Design review of a minibinder against a limonene-1,2-epoxide hydrolase domain

The target was a limonene-1,2-epoxide hydrolase domain-containing protein from Sphingomonadaceae.

Target sequence: MGEREESIALKFIGYFRDSWPEDLDAPLQLVSEDCYYQSIVPTTDRICGKAAIKAKWERIKAEYGDQRHDMRGVASSDTLVFTERTDWSHTNGKWVSIPLVAVFEIGPEGKIVAWREYLDGGNVARQIGMDVNDLEQSLRSGAA

Starting binder sequence: MEGMTREEILEFAKKNGVSPFPFEGRDYVDVVVLSLKTDLRVKFRYYYEDPPEDLVRQLAEAVEEVAESER

Every structure and binding outcome described here was predicted by computation, and none was measured.

The first candidate changed the binder's Pro20 to Asp, Asp39 to Glu and Arg41 to Met, and predicted binding was severely impaired relative to the starting design. Pro20 had made a backbone hydrogen bond to target Arg17, Asp39 a salt bridge with target Lys11, and Arg41 a hydrogen bond to target Ser7. Methionine could not replace that last bond, but the candidate had no reliable pose to confirm a cause. The starting binder remained the working design.

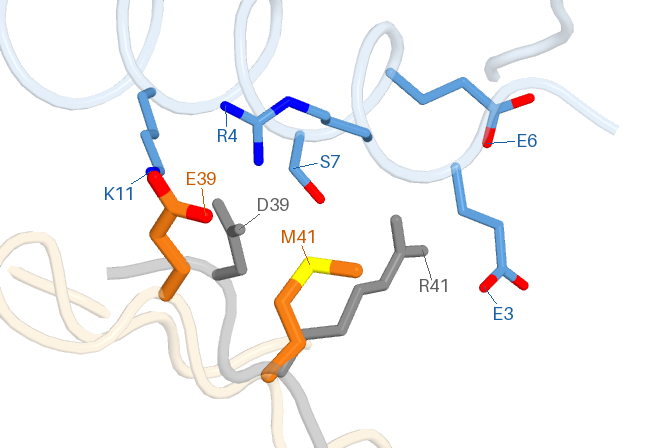
Arg41 to Met and Asp39 to Glu, overlaid on the earlier pose near target Ser7 and Lys11, with old side chains gray, new ones orange and target residues blue. In every panel, a dashed line is a polar contact in that particular model; the description keeps to bonds found in a majority of the models.

With Leu36 to Phe, Lys37 to Arg and Asp39 to Glu, predicted binding came out weaker than for the working design. In this binder loop, Leu36 had rested against target Lys11 and Tyr15 and bonded to Tyr15 through the backbone, while Lys37 only grazed them. Longer or bulkier side chains may have unsettled the loop, though the new pose was too uncertain to tell.

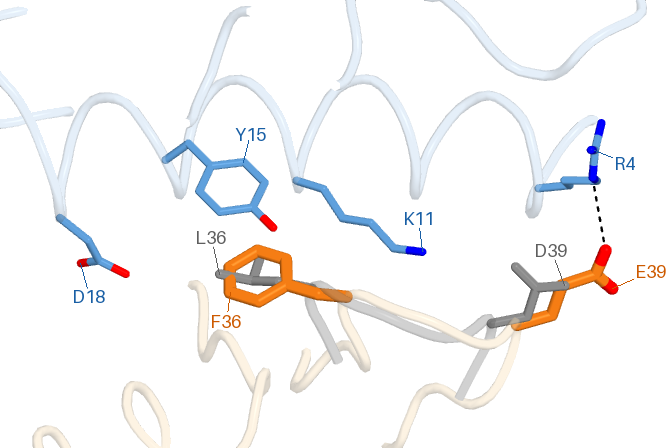
Leu36 to Phe and Asp39 to Glu, with target Arg4, Lys11, Tyr15 and Asp18.

Ser19 to Arg and Asp39 to Glu came next, and modelled binding worsened sharply, with no dependable pose. Ser19, on the binder's first strand, had hydrogen-bonded to target Arg17, so arginine there might have set two positive charges together. Glu39 had now appeared in three poorer candidates, but never alone.

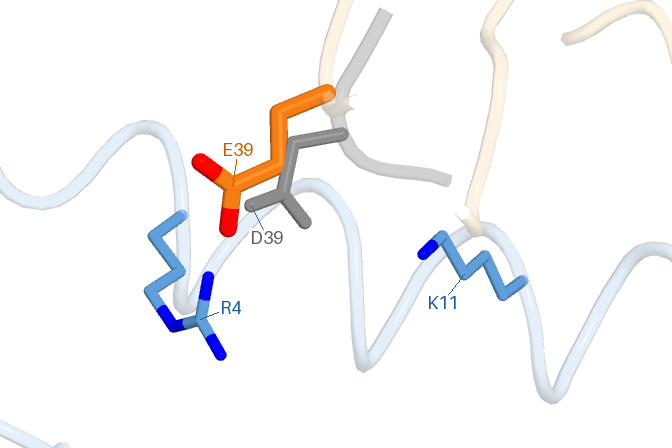
Asp39 to Glu, overlaid on the earlier pose near target Arg4 and Lys11.

Under Lys14 to Ala, Ser19 to Lys and Phe23 to Met, predicted binding was badly impaired. Lys14 had lain against target Asp18, and Phe23 had covered target Leu10 and the strand from Met71 to Val74. Shortening the lysine, losing the ring or again putting a positive charge near target Arg17 could each explain why no convincing pose emerged.

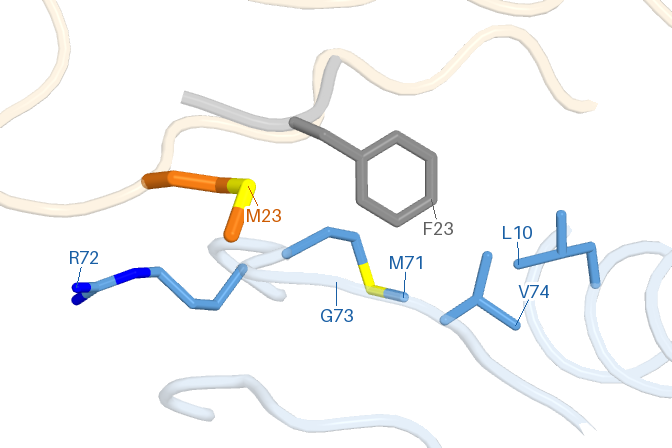
Phe23 to Met, overlaid on the earlier pose near target Leu10 and Met71 to Val74.

With Phe21 to Asp and Thr38 to Glu, computed binding came out far weaker. Phe21 had packed against Leu10, Ile13, Gly14 and Arg17 of the target helix, and Thr38 had made a backbone hydrogen bond to target Lys11. No pose could be trusted, but a small, charged aspartate was probably a poor match for that largely nonpolar patch.

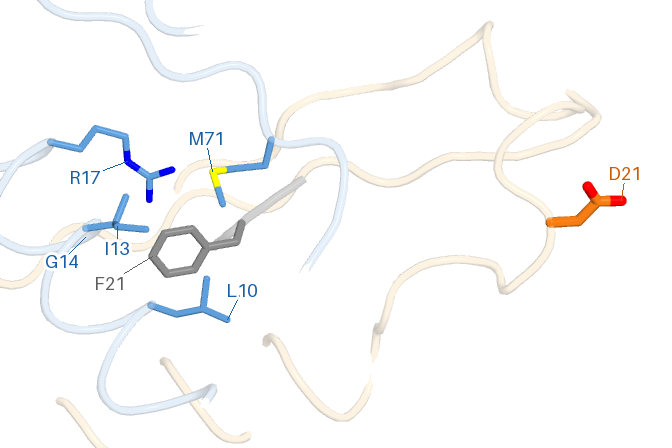
Phe21 to Asp, overlaid on the earlier pose near target Leu10, Ile13, Gly14 and Arg17.

The next pair was Pro22 to Asp and Glu24 to Lys, and predicted binding worsened greatly, again without a settled pose. Pro22 had only brushed target Met71, and Glu24 target Met71 and Arg72. Such light contacts did not explain the loss, although both residues flanked the binder's Phe23 and may have helped position its strand.

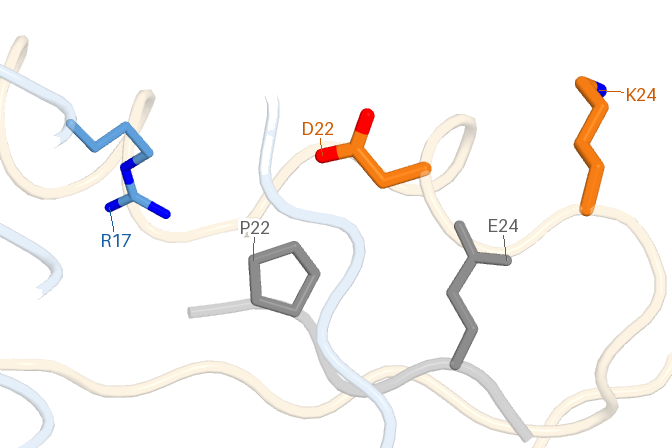
Pro22 to Asp and Glu24 to Lys, overlaid on the earlier pose with target Arg17.

Modelled binding under Val32 to Ile and Glu65 to Lys was improved. Neither position, on the binder's second strand and second helix respectively, touched the target consistently before or after, so the contacts left the gain unexplained. Both substitutions entered the working design.

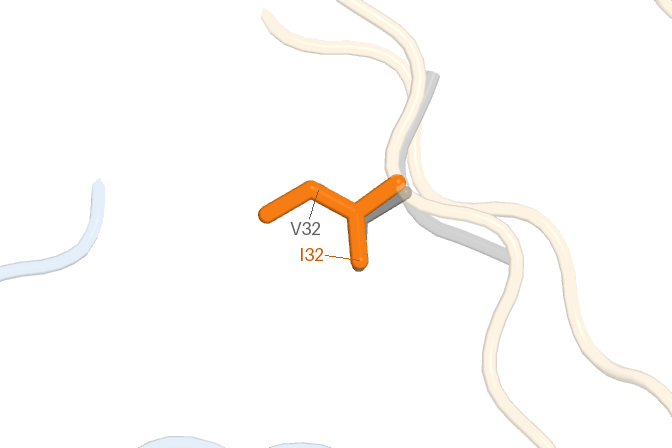
Val32 to Ile, with no target residue near enough to be drawn.

With Leu34 to His and Leu36 to Arg, predicted binding came out much weaker, and the pose was unresolved. Leu34 had packed against target Ser7, Leu10 and Lys11, and Leu36 against target Lys11 and Tyr15. Polar replacements probably suited this surface less well, and arginine may also have been repelled by Lys11.

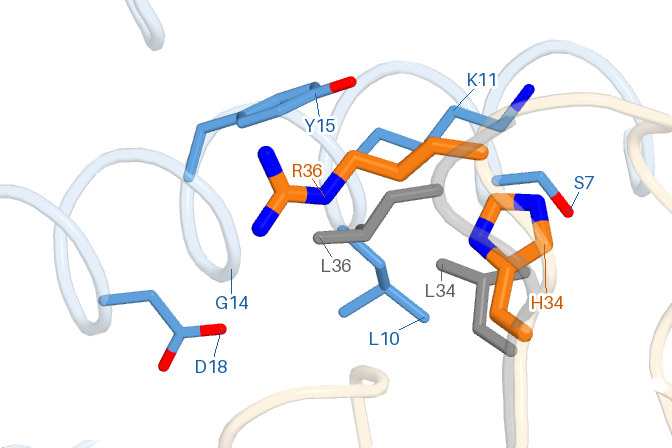
Leu34 to His and Leu36 to Arg, overlaid on the earlier pose near target Ser7, Leu10, Lys11 and Tyr15.

The following candidate combined the binder's Leu10 to Val, Pro20 to Ala and Gly25 to Ser, and computed binding improved. Val10, on the first helix, reached target Arg17, which the leucine had not steadily touched. Ala20 kept the backbone bond to Arg17, and position 25 still made no lasting contact.

Elsewhere, binder Arg6 gained a salt bridge with target Asp70, although binder Glu7 also neared that like charge. Binder Leu36 lost its packing on target Lys11 and its backbone bond to Tyr15, and binder Arg41 lost its bond to target Ser7. This suggested a shift in how the binder sat, which no single substitution could be credited with. All three were carried forward.

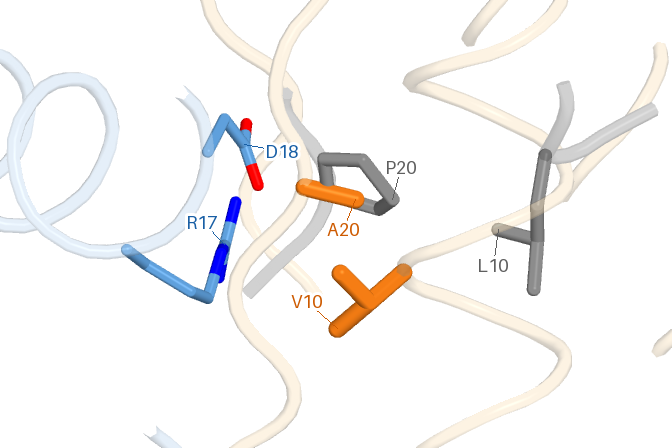
Pro20 to Ala and binder Leu10 to Val, with target Arg17 and Asp18.

Under Val10 to Leu and Ala67 to Val, predicted binding was impaired. The restored leucine lost contact with target Arg17, and the bridge from binder Arg6 to target Asp70 disappeared, while binder Leu36 regained its former contacts. This partial reversal suggested that valine favored the newer arrangement, though position 67, which had no steady target contact, might have acted indirectly.

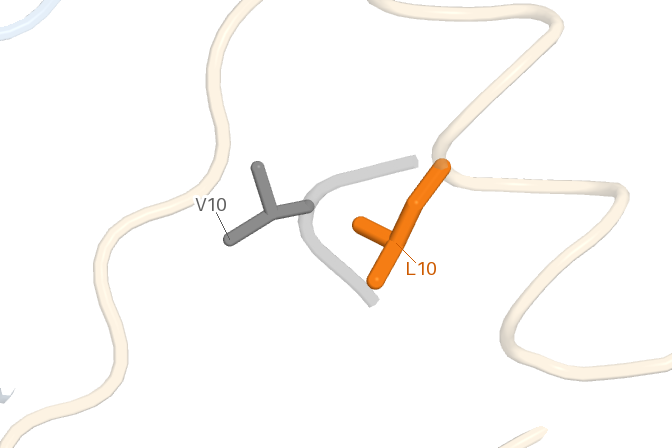
Val10 to Leu, with the old binder overlaid on the new pose and no target residue near enough to be drawn.

With Ile32 to Val and Ala67 to Val, modelled binding came out far weaker. In the working design Ile32 had come to pack against target Leu10, which the shorter valine scarcely reached. The bridge from binder Arg6 to target Asp70 vanished again. Isoleucine's extra carbon plausibly mattered, but Val67 was common to this candidate and the previous one and could have contributed to both losses.

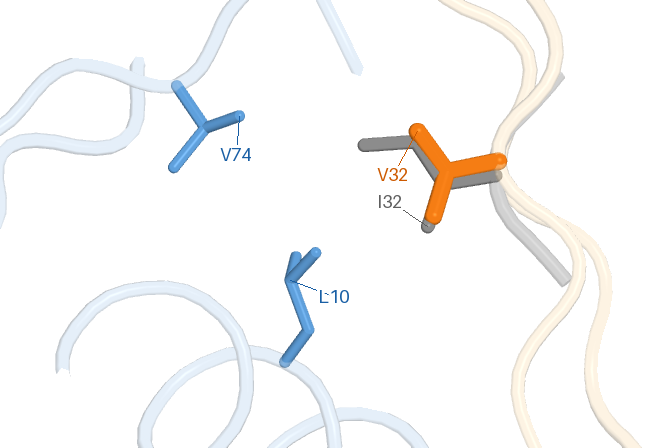
Ile32 to Val, with target Leu10 and Val74.

Phe23 to Leu, Ile32 to Met and Leu36 to Phe were tried together, and predicted binding worsened markedly. Leu23 kept target Met71, Arg72 and Gly73 but lost Leu10 and Val74. Met32 touched both of those, and Phe36 added target Gly14 to its contact with Tyr15. The added contacts did not rescue the candidate, perhaps because they could not replace one ring spanning the target's helix and strand.

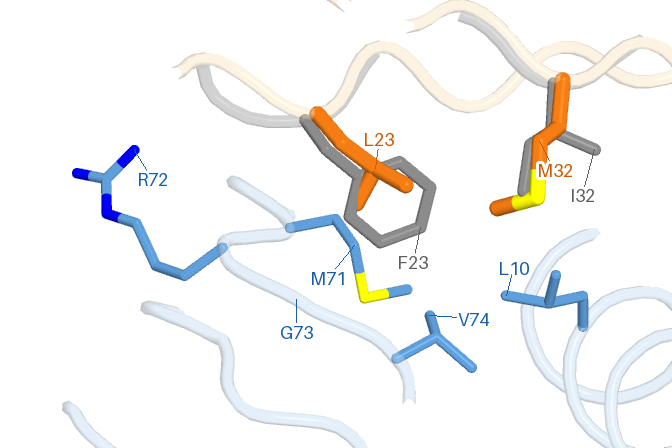
Phe23 to Leu and Ile32 to Met, with target Leu10 and Met71 to Val74.

Computed binding under Arg6 to Leu and Ala20 to Val was impaired. Leu6 gave up the salt bridge with target Asp70, while Val20 retained the backbone bond to target Arg17. Binder Val10 also lost target Arg17, and binder Phe21 exchanged target Gly14 for Arg17. Either the missing charge or the branched side chain at position 20 could have moved the binder.

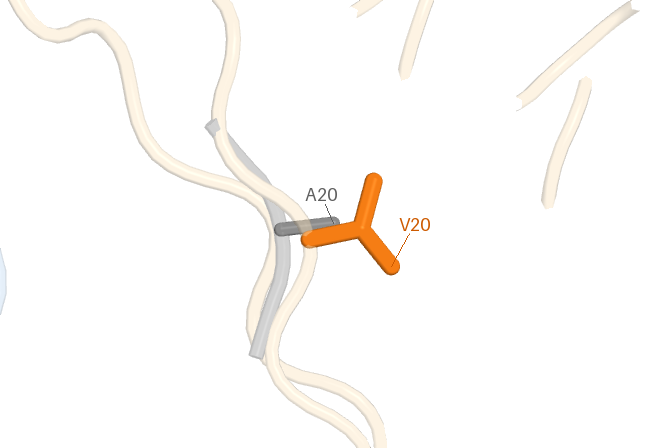
Ala20 to Val, with no target residue near enough to be drawn.

With Ile9 to Val and Phe21 to Trp, predicted binding came out stronger. Phe21 had been packing against target Leu10, Ile13 and Gly14. Tryptophan kept those contacts, extended to Arg17, His69 and Met71, and hydrogen-bonded to the backbone of Leu10, which a phenylalanine ring cannot do. Binder Lys14 gained a bond to the backbone of target Asp18, and binder Leu34 and Ser35 engaged target Lys11. Position 9 had no steady target contact either way, making tryptophan the likelier cause, though it was not tested alone. Both substitutions joined the working design.

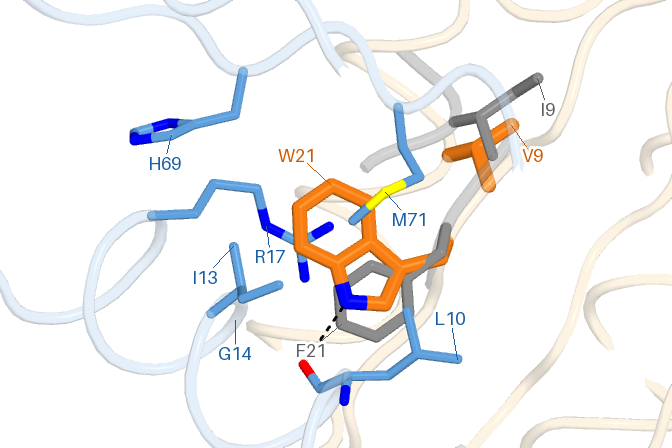
Phe21 to Trp and Ile9 to Val, with target Leu10, Ile13, Gly14, Arg17, His69 and Met71.

The next substitutions were Ser35 to Asp and Leu36 to Tyr, and modelled binding worsened substantially. Asp35 kept the backbone bond to target Lys11. Where leucine had packed only on target Tyr15, tyrosine also lay against Lys11 and Gly14 and hydrogen-bonded to Asp18 and the Gly14 backbone. These richer contacts did not account for the outcome, and strain in the loop was only one possibility.

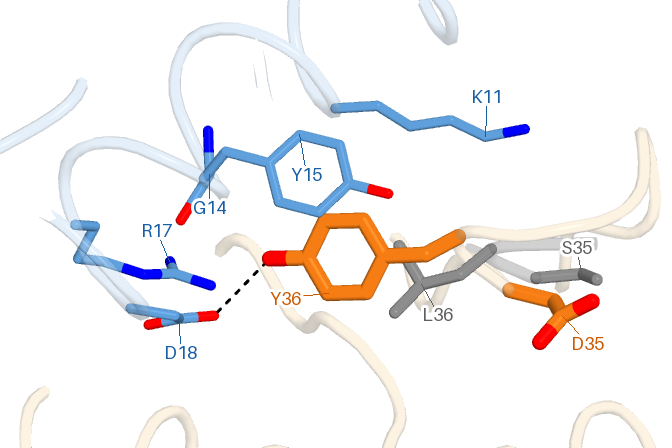
Leu36 to Tyr and Ser35 to Asp, with target Lys11, Gly14, Tyr15 and Asp18.

Under Trp21 to Phe and Arg41 to Val, predicted binding was impaired. Phenylalanine lost the hydrogen bond and the reach to target Arg17, His69 and Met71. Arg41, on the binder's third strand, had by then been packing on target Glu3, pairing with Glu6 and bonding to Ser7, whereas valine only skimmed Ser7. Binder Lys43 gained a salt bridge with target Glu3, but binder Asp39 lost one with target Arg4. Either substitution could have caused the decline.

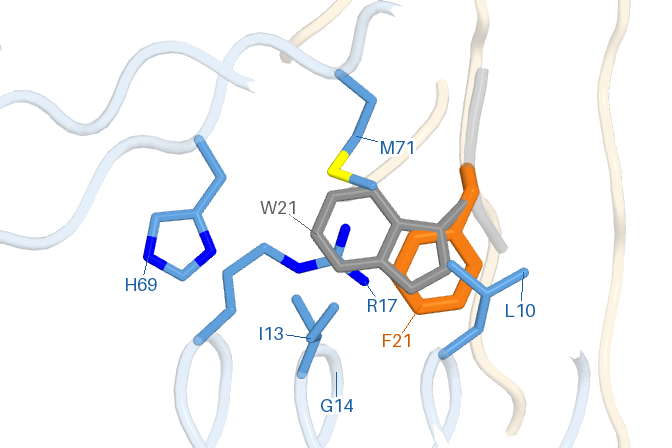
Trp21 to Phe, with target Leu10, Ile13, Gly14, Arg17, His69 and Met71.

With Val10 to Pro, Phe23 to Gln and Leu34 to Glu, computed binding came out far weaker, with no credible pose. Val10 had packed on target Arg17, and both Phe23 and Leu34 on target Leu10. Proline may have disrupted the binder's helix, and the polar replacements probably covered the target leucine poorly.

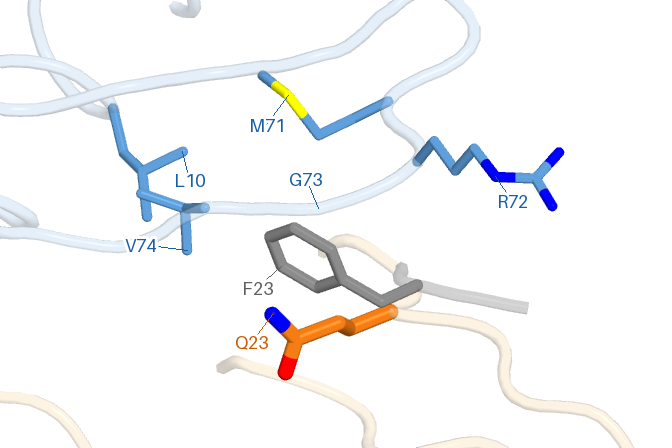
Phe23 to Gln, overlaid on the earlier pose near target Leu10 and Met71 to Val74.

Arg6 to Met, Leu34 to Phe and Leu36 to Val followed, and predicted binding held roughly level. Met6 lost the bridge to target Asp70 but also escaped the like charge of target Arg68, so the bridge appeared dispensable here. Phe34 retained target Ser7, Leu10 and Lys11, and Val36 moved from target Tyr15 to Ser7 and Lys11. Binder Ser19 switched from target Arg17 to Lys11, and binder Lys14 lost target Asp18. The working design was kept.

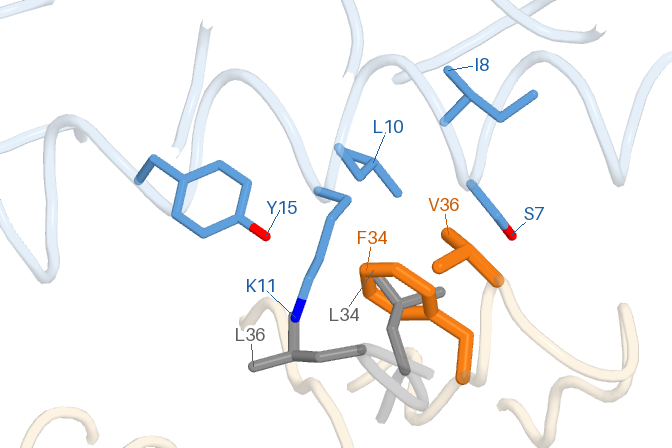
Leu34 to Phe and Leu36 to Val, with target Ser7, Leu10, Lys11 and Tyr15.

Modelled binding under Arg6 to Leu, Val10 to Leu and Ala20 to Glu was severely impaired, and no reliable pose emerged. Arg6 had paired with target Asp70, while Val10 and Ala20 had engaged target Arg17. Since losing Arg6 had just been tolerated, suspicion fell more on positions 10 and 20, although Leu6 had also appeared in an earlier, poorer candidate.

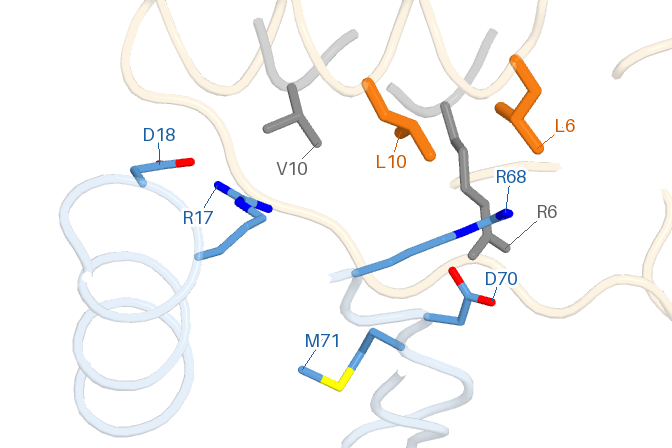
Arg6 to Leu and Val10 to Leu, overlaid on the earlier pose near target Arg17, Arg68 and Asp70.

The best design overall was the candidate that introduced Val9 and Trp21, retaining Val10, Ala20, Ser25, Ile32 and Lys65 from earlier gains. It was predicted to bind far better than the starting design, with a confidently modelled interface.

Final binder sequence: MEGMTREEVVEFAKKNGVSAWPFESRDYVDVIVLSLKTDLRVKFRYYYEDPPEDLVRQLAEAVEKVAESER

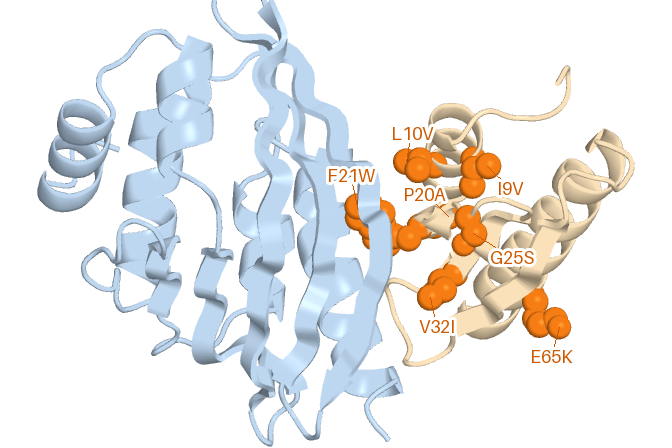
The final complex, with the target pale blue, the binder pale orange and side chains that differ from the start as orange spheres.

The predictions favored nonpolar cover for the target's helix around Leu10 and the neighboring strand from His69 to Val74. Aromatic rings appeared to carry this interface: tryptophan at binder position 21, with its bond to the target backbone, and phenylalanine at 23. Around them, the models favored isoleucine at 32, leucine or possibly phenylalanine at 34, and an aliphatic residue at 36.

At the edges, the favored binder met target Arg17 with Val10, Ser19 and Ala20, target Asp18 with Lys14, and target Lys11 with backbone bonds from Ser35 and Thr38. Its Asp39 paired with target Arg4, and its Arg41 with target Glu6. Its Arg6 and Glu7 paired with target Asp70 and Arg68, though Arg6 seemed replaceable.

The predictions disfavored candidates with polar replacements at binder positions 21, 23 or 34, a nonaromatic residue at 23, a positive charge at 19, glutamate at 39, or a ring or arginine at 36, even when contacts were added. Because substitutions always came in groups, each of these preferences remained an inference.